Mutational analysis of a minibinder against an SCP-2 sterol transfer family protein

The target is an SCP-2 sterol transfer family protein from Actinomycetes.

Target sequence: MAETMSVDEIVGELREMIEVSLRNPTTLRRLLGNSIVIQYQFVRPGGDVVPYVLTVADGRGGVEPGEVPEQDADLVIRTEPITQHRITSGELGGREAVVSGMLDIRKAPSMPKLVFLRSMFNQYKKARLRADPPDGDGCAVETSGRLGRRGKGGTE

Starting binder sequence: SEARLRRLDELFRLMVRAADNGDPVSRLEALKREYMRVAEEIPPEALRRFEKIFVAGILDEDPAPQ

Structure prediction before any mutation:
Amino acid sequence: MAETMSVDEIVGELREMIEVSLRNPTTLRRLLGNSIVIQYQFVRPGGDVVPYVLTVADGRGGVEPGEVPEQDADLVIRTEPITQHRITSGELGGREAVVSGMLDIRKAPSMPKLVFLRSMFNQYKKARLRADPPDGDGCAVETSGRLGRRGKGGTE
Amino acid sequence: SEARLRRLDELFRLMVRAADNGDPVSRLEALKREYMRVAEEIPPEALRRFEKIFVAGILDEDPAPQ
């Protein structure tokens, strides 16, 4: 059986990403009265689509089940939980995922919301590195030969 | 056109640098306005494809060194 991940697990990771990112005062300043709404459409084995909405506003955020009208979302992503997890961990490249069809970006934001999204993802990756450092080359998860080996993407 | 898309890429990179440097919000707003002005001259379907590639690119980025 190929590696799988539940919707509940990826939602937990997204909630953690929000918590980590909002602890950073620079991230809060970049929002300055703006909001971000991401519509996730998680595909389970068997094809069922489970919608969740990630919202960040006024220094707070959350991830709740449901849908919003497309015009109210800044970013709409359809993907499997395991694909999103692998992208967030650095195991799978985002461009590779899009080109191969594993990640479907159904709507993209314009700026400056994209700048904030970039910051949230990067802060979460940094926090994961500190919590689970790789074997002896600290920043390997970022771009190093071990993580960059990509063969690691085929294993845990 | 390709020239306009290259300009949008340049503007995005300037916005990222301004945000990373902690520049004033007014700087980010000015860059956003210029982005939107250039984007208005691009066919909507080409702009949508281009912007999806931006999202994919930020998912590829490694955290900033140091």

All structures and binding outcomes described here are computed predictions, not measurements.

1. The sequence containing K52F, V55F and D60L is predicted to bind more loosely than the starting design, which remains the incumbent. In that design, binder Lys52 hydrogen-bonds to the backbone of target Ile105, binder Val55 sits among target Leu75, Ile105, Ala108, Pro109 and Leu114, and binder Asp60 forms a salt bridge with target Arg95. The mutant cannot be placed reliably. Lost polar contacts and crowding at position 55 are both plausible causes.

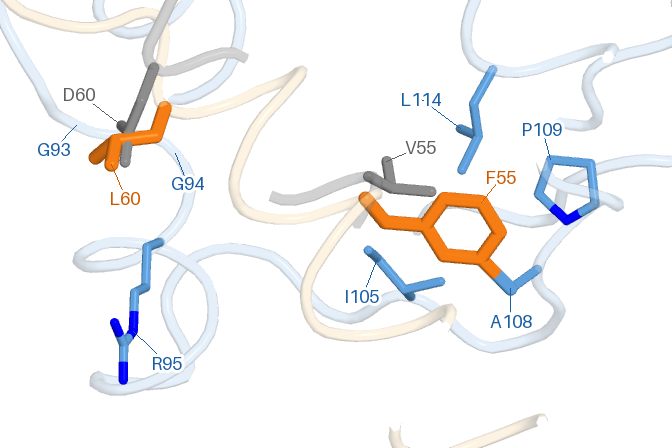
V55F and D60L are shown near target Arg95, Ile105 and Leu114, with old side chains in gray, new ones in orange and target residues in blue. Throughout, dashed lines are the polar contacts of just the one model drawn; a bond that most other predictions lack is treated as absent in the text.

2. The predicted affinity conferred by F54L and A56E far exceeds that of the incumbent, and both mutations are carried forward. On the binder's third helix, Leu54 keeps the contact that phenylalanine made with target Leu114. Binder Glu56 lies against target Arg95 and Val98, as alanine did, but its carboxylate adds a salt bridge to the arginine. The binder also changes position. Charge pairing and a smaller hydrophobic side chain may both help, although this mutant does not separate them.

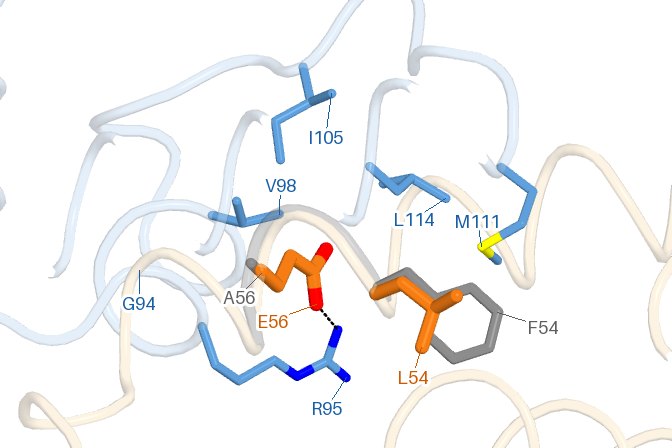
A56E and F54L are shown with target Arg95, Val98, Met111 and Leu114.

3. The pair D60R and D62K is likely a large setback and is not retained. In the binder's C-terminal loop, Asp60 hydrogen-bonds to the backbone of target Gly94 and Arg95, while binder Asp62 only grazes target Arg118, Asn122 and Lys125. The mutant has no dependable bound structure, but placing positive charges beside this basic surface would be expected to cause repulsion.

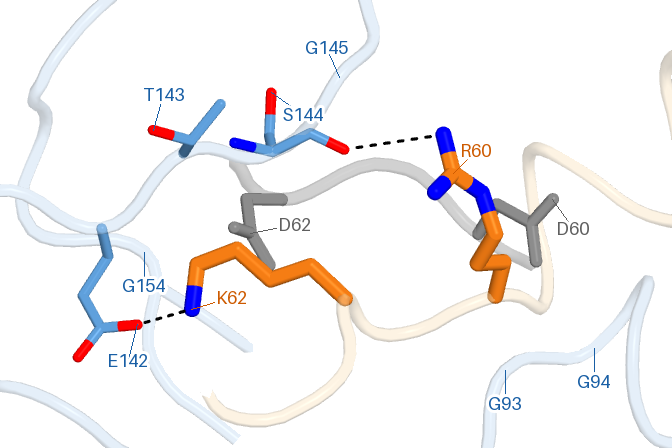
D60R and D62K are shown with target residues including Gly93, Gly94 and Glu142.

4. When R48E is put into the binder, predicted affinity rises, and the mutant becomes the incumbent. Binder Arg48, on the third helix, has no persistent contact with the target, and its replacement only brushes target Arg106. Contacts of binder Val55 with target Ala108 and binder Pro63 with target Asn122 disappear. These changes explain little, though the charge reversal may favor approach to a basic surface.

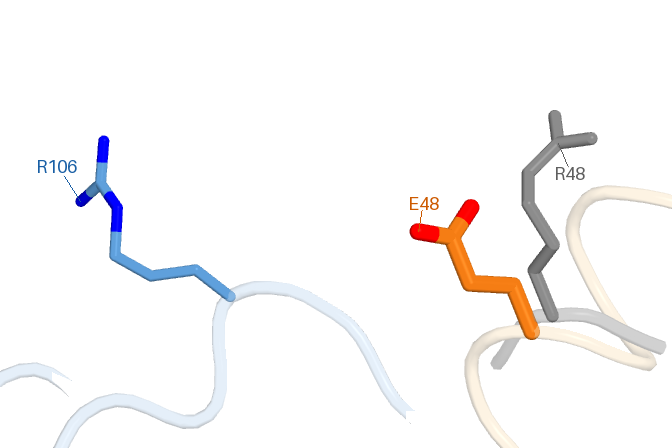
R48E is shown with target Arg106.

5. Engineered into the incumbent, L54F greatly loosens predicted binding, so leucine stays. The restored phenylalanine meets target Met111 instead of Leu114. Binder Ile58 loses target Leu117, while binder Tyr35 gains contact with target Pro112 and binder Glu61 a hydrogen bond to target Asn122. This reversion isolates position 54 and shows that leucine matters in its own right here, perhaps because a rigid ring keeps the neighboring residues from seating well.

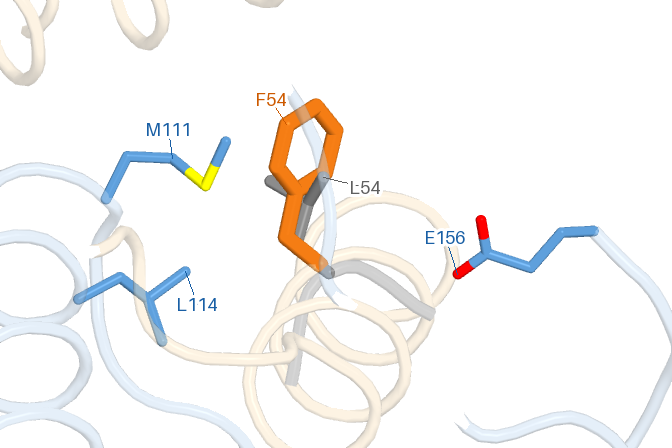
L54F is shown with target Met111 and Leu114.

6. The sequence containing E51T, I58F and E61Y is predicted to bind far more loosely and is set aside. Binder Thr51 lacks the glutamate's hydrogen bond to target Ser110, while binder Phe58 keeps the isoleucine's partners and adds target Leu75. Binder Tyr61 rests on target Lys125, giving up a backbone hydrogen bond to it and a salt bridge to target Arg118. The binder moves, and its Asp20 also loses its bridge to that arginine. Lost charge pairing may outweigh the added aromatic contact.

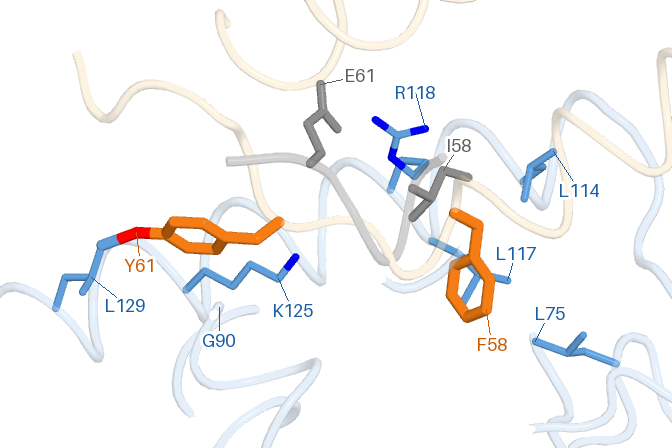
I58F and E61Y are shown with target Leu75, Leu117, Arg118 and Lys125.

7. The predicted affinity conferred by G22N and I58D trails far behind that of the incumbent, which stands. The backbone of binder Gly22 hydrogen-bonds to target Arg30, and binder Ile58 lies against target Leu114, Leu117 and Arg118. The mutant's placement is uncertain. Burying a carboxylate among leucines is probably costly, and replacing glycine could also alter the loop after the first helix.

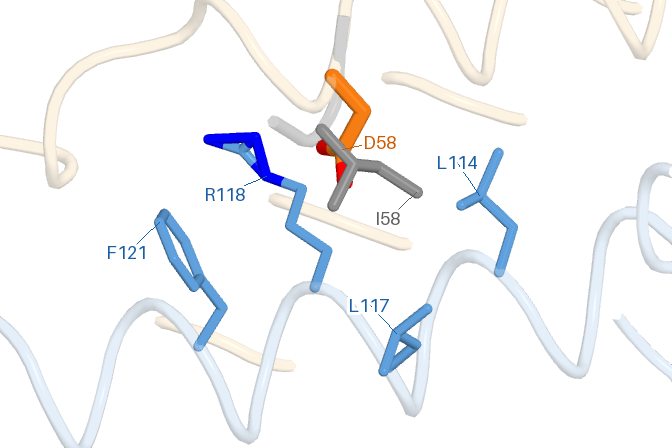
I58D is shown with target Leu114, Leu117, Arg118 and Phe121.

8. A19S is likely a wash, and alanine is kept. On the first helix, binder Ala19 makes only glancing contact with target Val115, whereas serine hydrogen-bonds to target Arg30 through both backbone and side chain. These bonds may do little more than replace bonds to water.

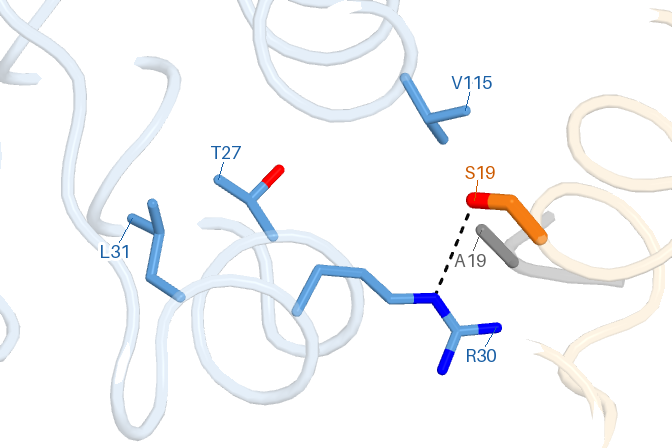
A19S is shown with target Thr27, Arg30, Leu31 and Val115.

9. When V55R and I58M are put into the binder, predicted affinity falls steeply, and neither is kept. Binder Val55 contacts target Leu75, Ile105 and Leu117, but arginine lies against target Ala108 and Leu114 instead. Binder Met58 retains target Leu114 and Arg118 and loses Leu117. In the altered pose, binder Lys52 also separates from target Ile105. A long, charged side chain appears ill suited to the valine's nonpolar site, though the methionine may share the cost.

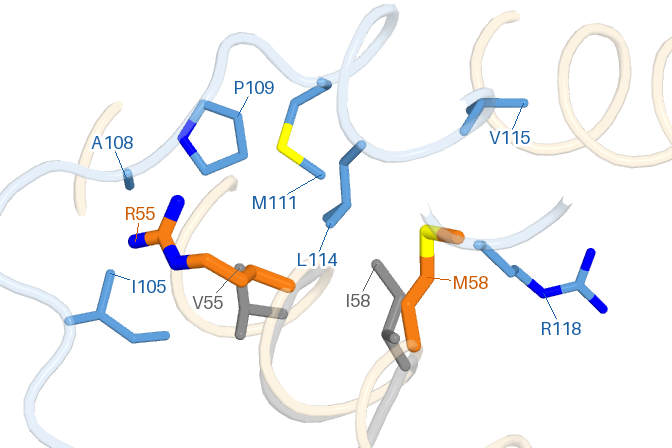
V55R and I58M are shown with target Ile105, Ala108, Leu114 and Arg118, with the old binder superimposed on the new pose.

10. Engineered into the incumbent, D20Y greatly loosens modelled binding and is dropped. Binder Asp20, on the first helix, forms a salt bridge with target Arg118, whereas tyrosine merely skims target Ser119, Asn122, Gln123 and Lys126. The binder is displaced, and its Glu61 loses its own bridge to the same arginine. This single mutation suggests that a small acidic group suits this polar patch much better than a bulky ring.

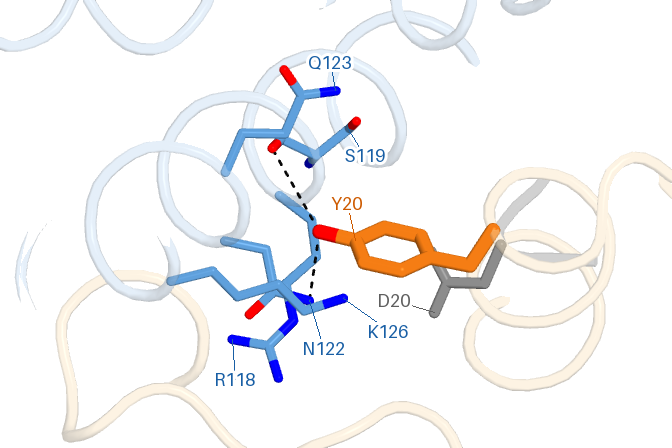
D20Y is shown with target Arg118, Ser119, Asn122, Gln123 and Lys126.

11. The sequence containing L59V is predicted to bind far more loosely, leaving the incumbent in place. Binder Leu59, in the C-terminal loop, reaches target Ile87, Leu103 and Phe121. Valine misses target Leu103 but keeps the others, along with a backbone hydrogen bond to target Lys125. As the binder resettles, its Asp20 trades the salt bridge with target Arg118 for a hydrogen bond to Ser119, and its Lys52 leaves target Ile105. Valine's branching next to the backbone may disturb the loop.

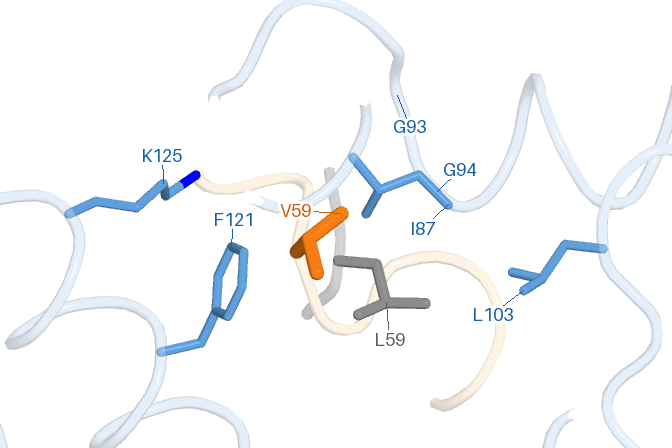
L59V is shown with target Ile87, Leu103, Phe121 and Lys125.

12. The predicted affinity conferred by G22Y, Y35F and P63W trails that of the incumbent, and none is retained. Binder Tyr22 touches target Thr26 and Thr27 but lacks the glycine's backbone hydrogen bond to target Arg30. Binder Phe35 meets target Met111, as tyrosine did. Binder Trp63 forfeits the proline's contacts with target Lys125, Lys126 and Leu129, and binder Glu61 loses its backbone hydrogen bond to target Lys125. The loop mutations therefore seem the likelier causes.

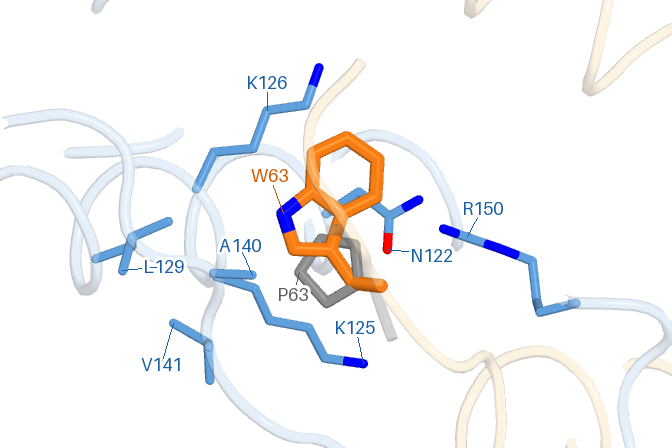
P63W is shown with target Asn122, Lys125, Lys126 and Leu129.

13. M15L is likely neutral, and methionine stays. On the first helix, binder Met15 touches target Met111 and Val115, while leucine reaches only the former. Binder Ile58 loses target Leu117, but binder Lys32 gains target Met111, and binder Glu61 and Pro63 engage target Asn122. The gains and losses from this conservative exchange appear to cancel.

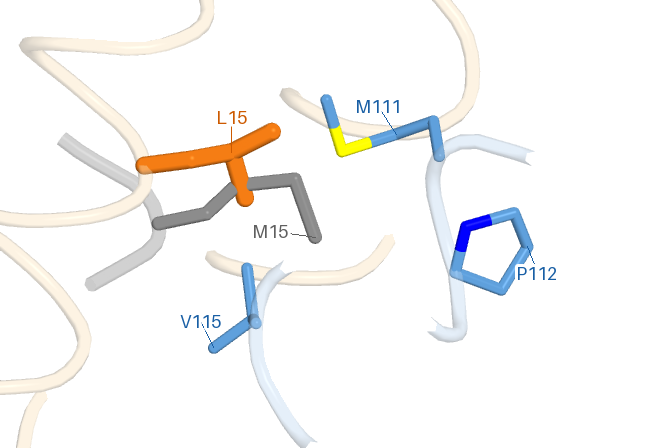
M15L is shown with target Met111, Pro112 and Val115.

14. When F12I and V55E are put into the binder, expected affinity falls sharply, and the incumbent stands. Binder Phe12 spans target Met111, Leu114 and Val115, of which isoleucine keeps only Met111. Binder Glu55 touches target Ala108 in place of Leu75, Ile105 and Leu117. The pose changes, parting binder Lys52 from target Ile105 and breaking the salt bridge from binder Asp20 to target Arg118. Both mutations reduce hydrophobic contact, so either could be responsible.

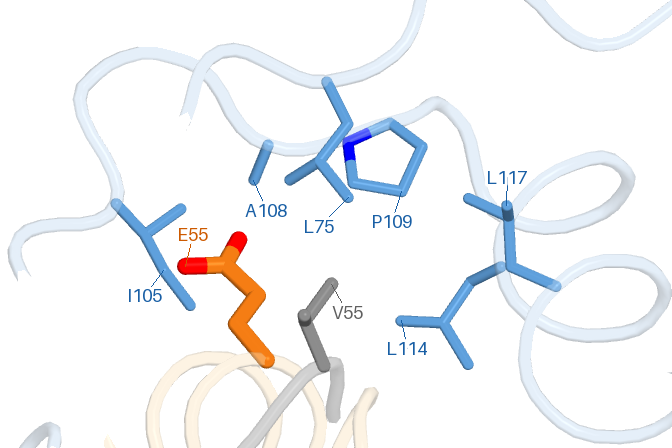
V55E is shown with target Leu75, Ile105, Ala108 and Leu117.

15. Engineered into the incumbent, Y35M, L59S and E61D tighten predicted binding, and all are carried forward. On the second helix, binder Met35 extends the tyrosine's contact with target Met111 to Pro112 and Val115. Binder Ser59 gives up target Ile87 and Leu103 but keeps Phe121 and the backbone hydrogen bond to Lys125. Binder Asp61 reverses the glutamate's arrangement, forming a salt bridge with target Lys125 and a backbone hydrogen bond to Arg118. Binder Leu8, Phe12 and Val16 gain contacts, although binder Asp20 loses its bridge to target Arg118. Broader helix packing and a rearranged loop may compensate for the missing leucine, but no single mutation can be credited.

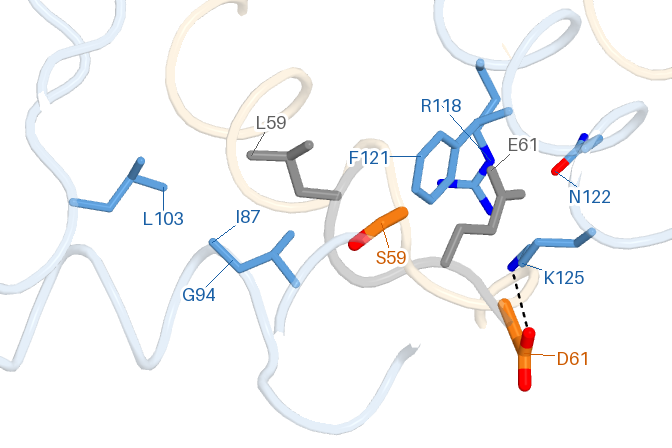
L59S and E61D are shown with target Ile87, Arg118, Phe121 and Lys125.

16. The sequence containing K32F, M35Y and D60N is predicted to bind far more loosely and is discarded. Binder Phe32 adds target Met111 to the lysine's contact with Pro112, but binder Tyr35 loses target Pro112 and Val115. The backbone hydrogen bonds from binder Asp60 to target Arg118 and Lys125 vanish, leaving asparagine loosely beside target Gly90 and Leu92 to Gly94. The binder shifts, and its Leu8 and Phe50 leave target Met111. Aromatic crowding and release of the loop may both contribute.

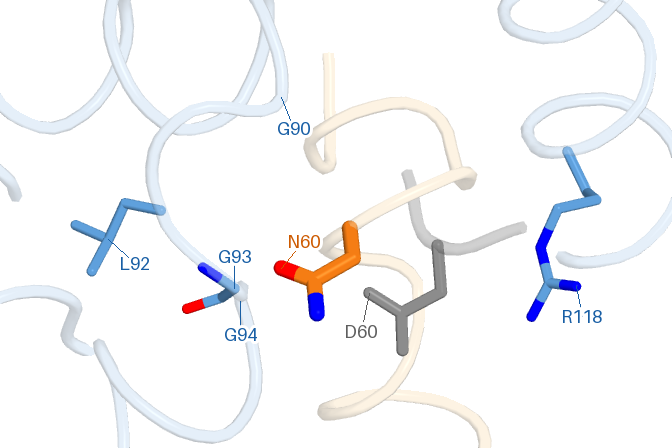
D60N is shown with target Gly90, Leu92, Gly93, Gly94 and Arg118.

17. The predicted affinity conferred by D20N, F50Y and L54F falls far short of that of the incumbent, which is kept. There, binder Asp20 hydrogen-bonds to target Ser119 and Asn122, binder Phe50 touches target Met111, and binder Leu54 contacts target Met111 and Leu114. No trustworthy arrangement emerges for the mutant. L54F is a reasonable suspect given mutant 5, but effects of the other mutations cannot be excluded.

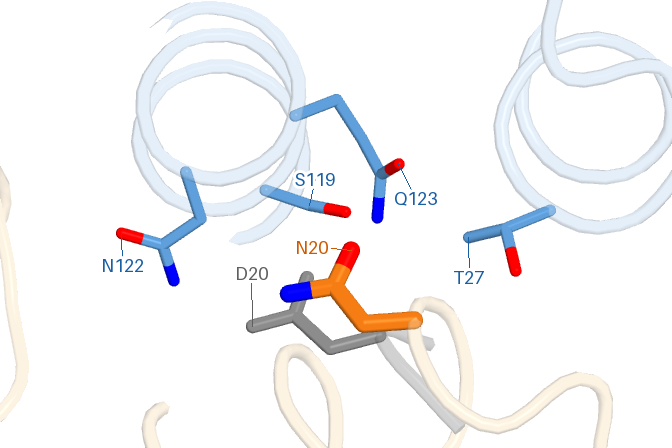
D20N is shown with target Ser119, Asn122 and Gln123, with the mutant superimposed on the earlier design's pose.

18. The pair F12I and L54M is likely a major setback and is not adopted. Binder Ile12 keeps target Met111 and Val115 but lacks the ring's reach to Leu114 and Arg118. Binder Met54 retains target Leu114 and loses Met111. Binder Ser59 gains a hydrogen bond to the backbone of target Gly94, while binder Gly57 loses its bond to target Arg118. Thinner coverage of the target helix by either substitution could explain the result.

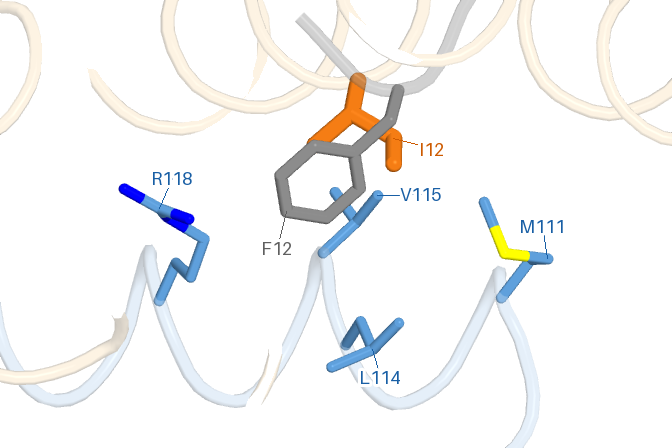
F12I is shown with target Met111, Leu114, Val115 and Arg118.

19. When F50L, E51F and D61Y are put into the binder, computed affinity falls steeply, and the incumbent is unchanged. Binder Leu50 does not maintain the phenylalanine's contact with target Met111. Binder Phe51 touches only target Met111, where glutamate also met Ser110 and Leu114. Binder Tyr61 leans on target Lys125 without the aspartate's salt bridge or its backbone hydrogen bond to target Arg118. Binder Met35 also loses target Pro112 and Val115, so both packing and charge pairing probably suffer.

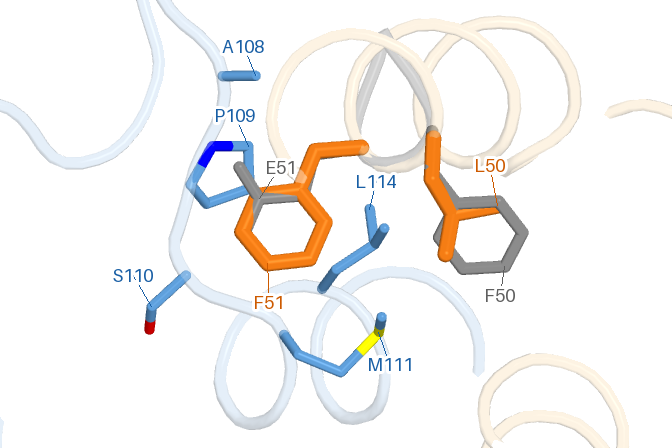
E51F and F50L are shown with target Ser110, Met111 and Leu114.

The best design overall is mutant 15, which differs from the start by Y35M, R48E, F54L, A56E, L59S and E61D. It is predicted to bind far more tightly than the starting design, and its interface is modelled with confidence.

Final binder sequence: SEARLRRLDELFRLMVRAADNGDPVSRLEALKREMMRVAEEIPPEALERFEKILVEGISDDDPAPQ

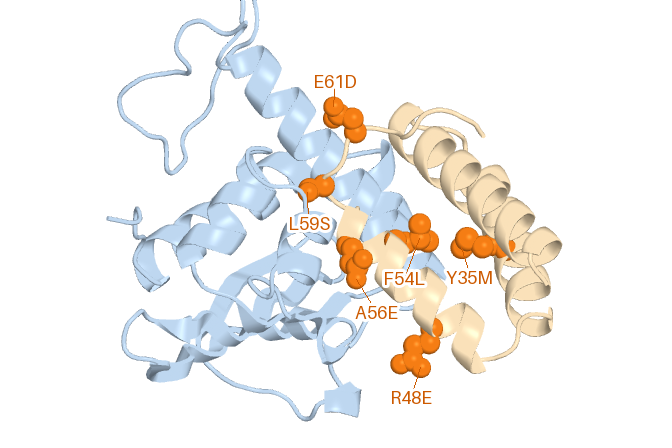
The whole final complex is shown with the target in pale blue, the binder in pale orange and the side chains that differ from the start as orange spheres.

The predictions favor a binder that covers target Met111, Pro112, Leu114, Val115 and Leu117 with well-fitted hydrophobic side chains. In the binder, that means a phenyl ring at position 12, flexible methionine at 35, leucine at 54 and isoleucine at 58, with a compact valine at 55 reaching target Leu75 and Ile105. Of these preferences, only leucine over phenylalanine at 54 is tested alone, and the others are inferred from combined mutations. Binder positions 15 and 19 tolerate the conservative changes tried.

Around this core, the predictions favor acidic binder residues: Glu56 against target Arg95, Asp20 by target Ser119 and Asn122, Glu48 at the periphery, and Asp60 to Asp62 engaging target Arg118 and Lys125 through backbone hydrogen bonds and salt bridges. Serine is accommodated at binder position 59, at least alongside Met35 and Asp61. The clearest substitutions to avoid are tyrosine at 20, phenylalanine at 54 and valine at 59. With less certainty, the predictions also disfavor charged or aromatic residues at 55 and 58, isoleucine at 12, and basic or bulky residues at binder positions 60 to 63.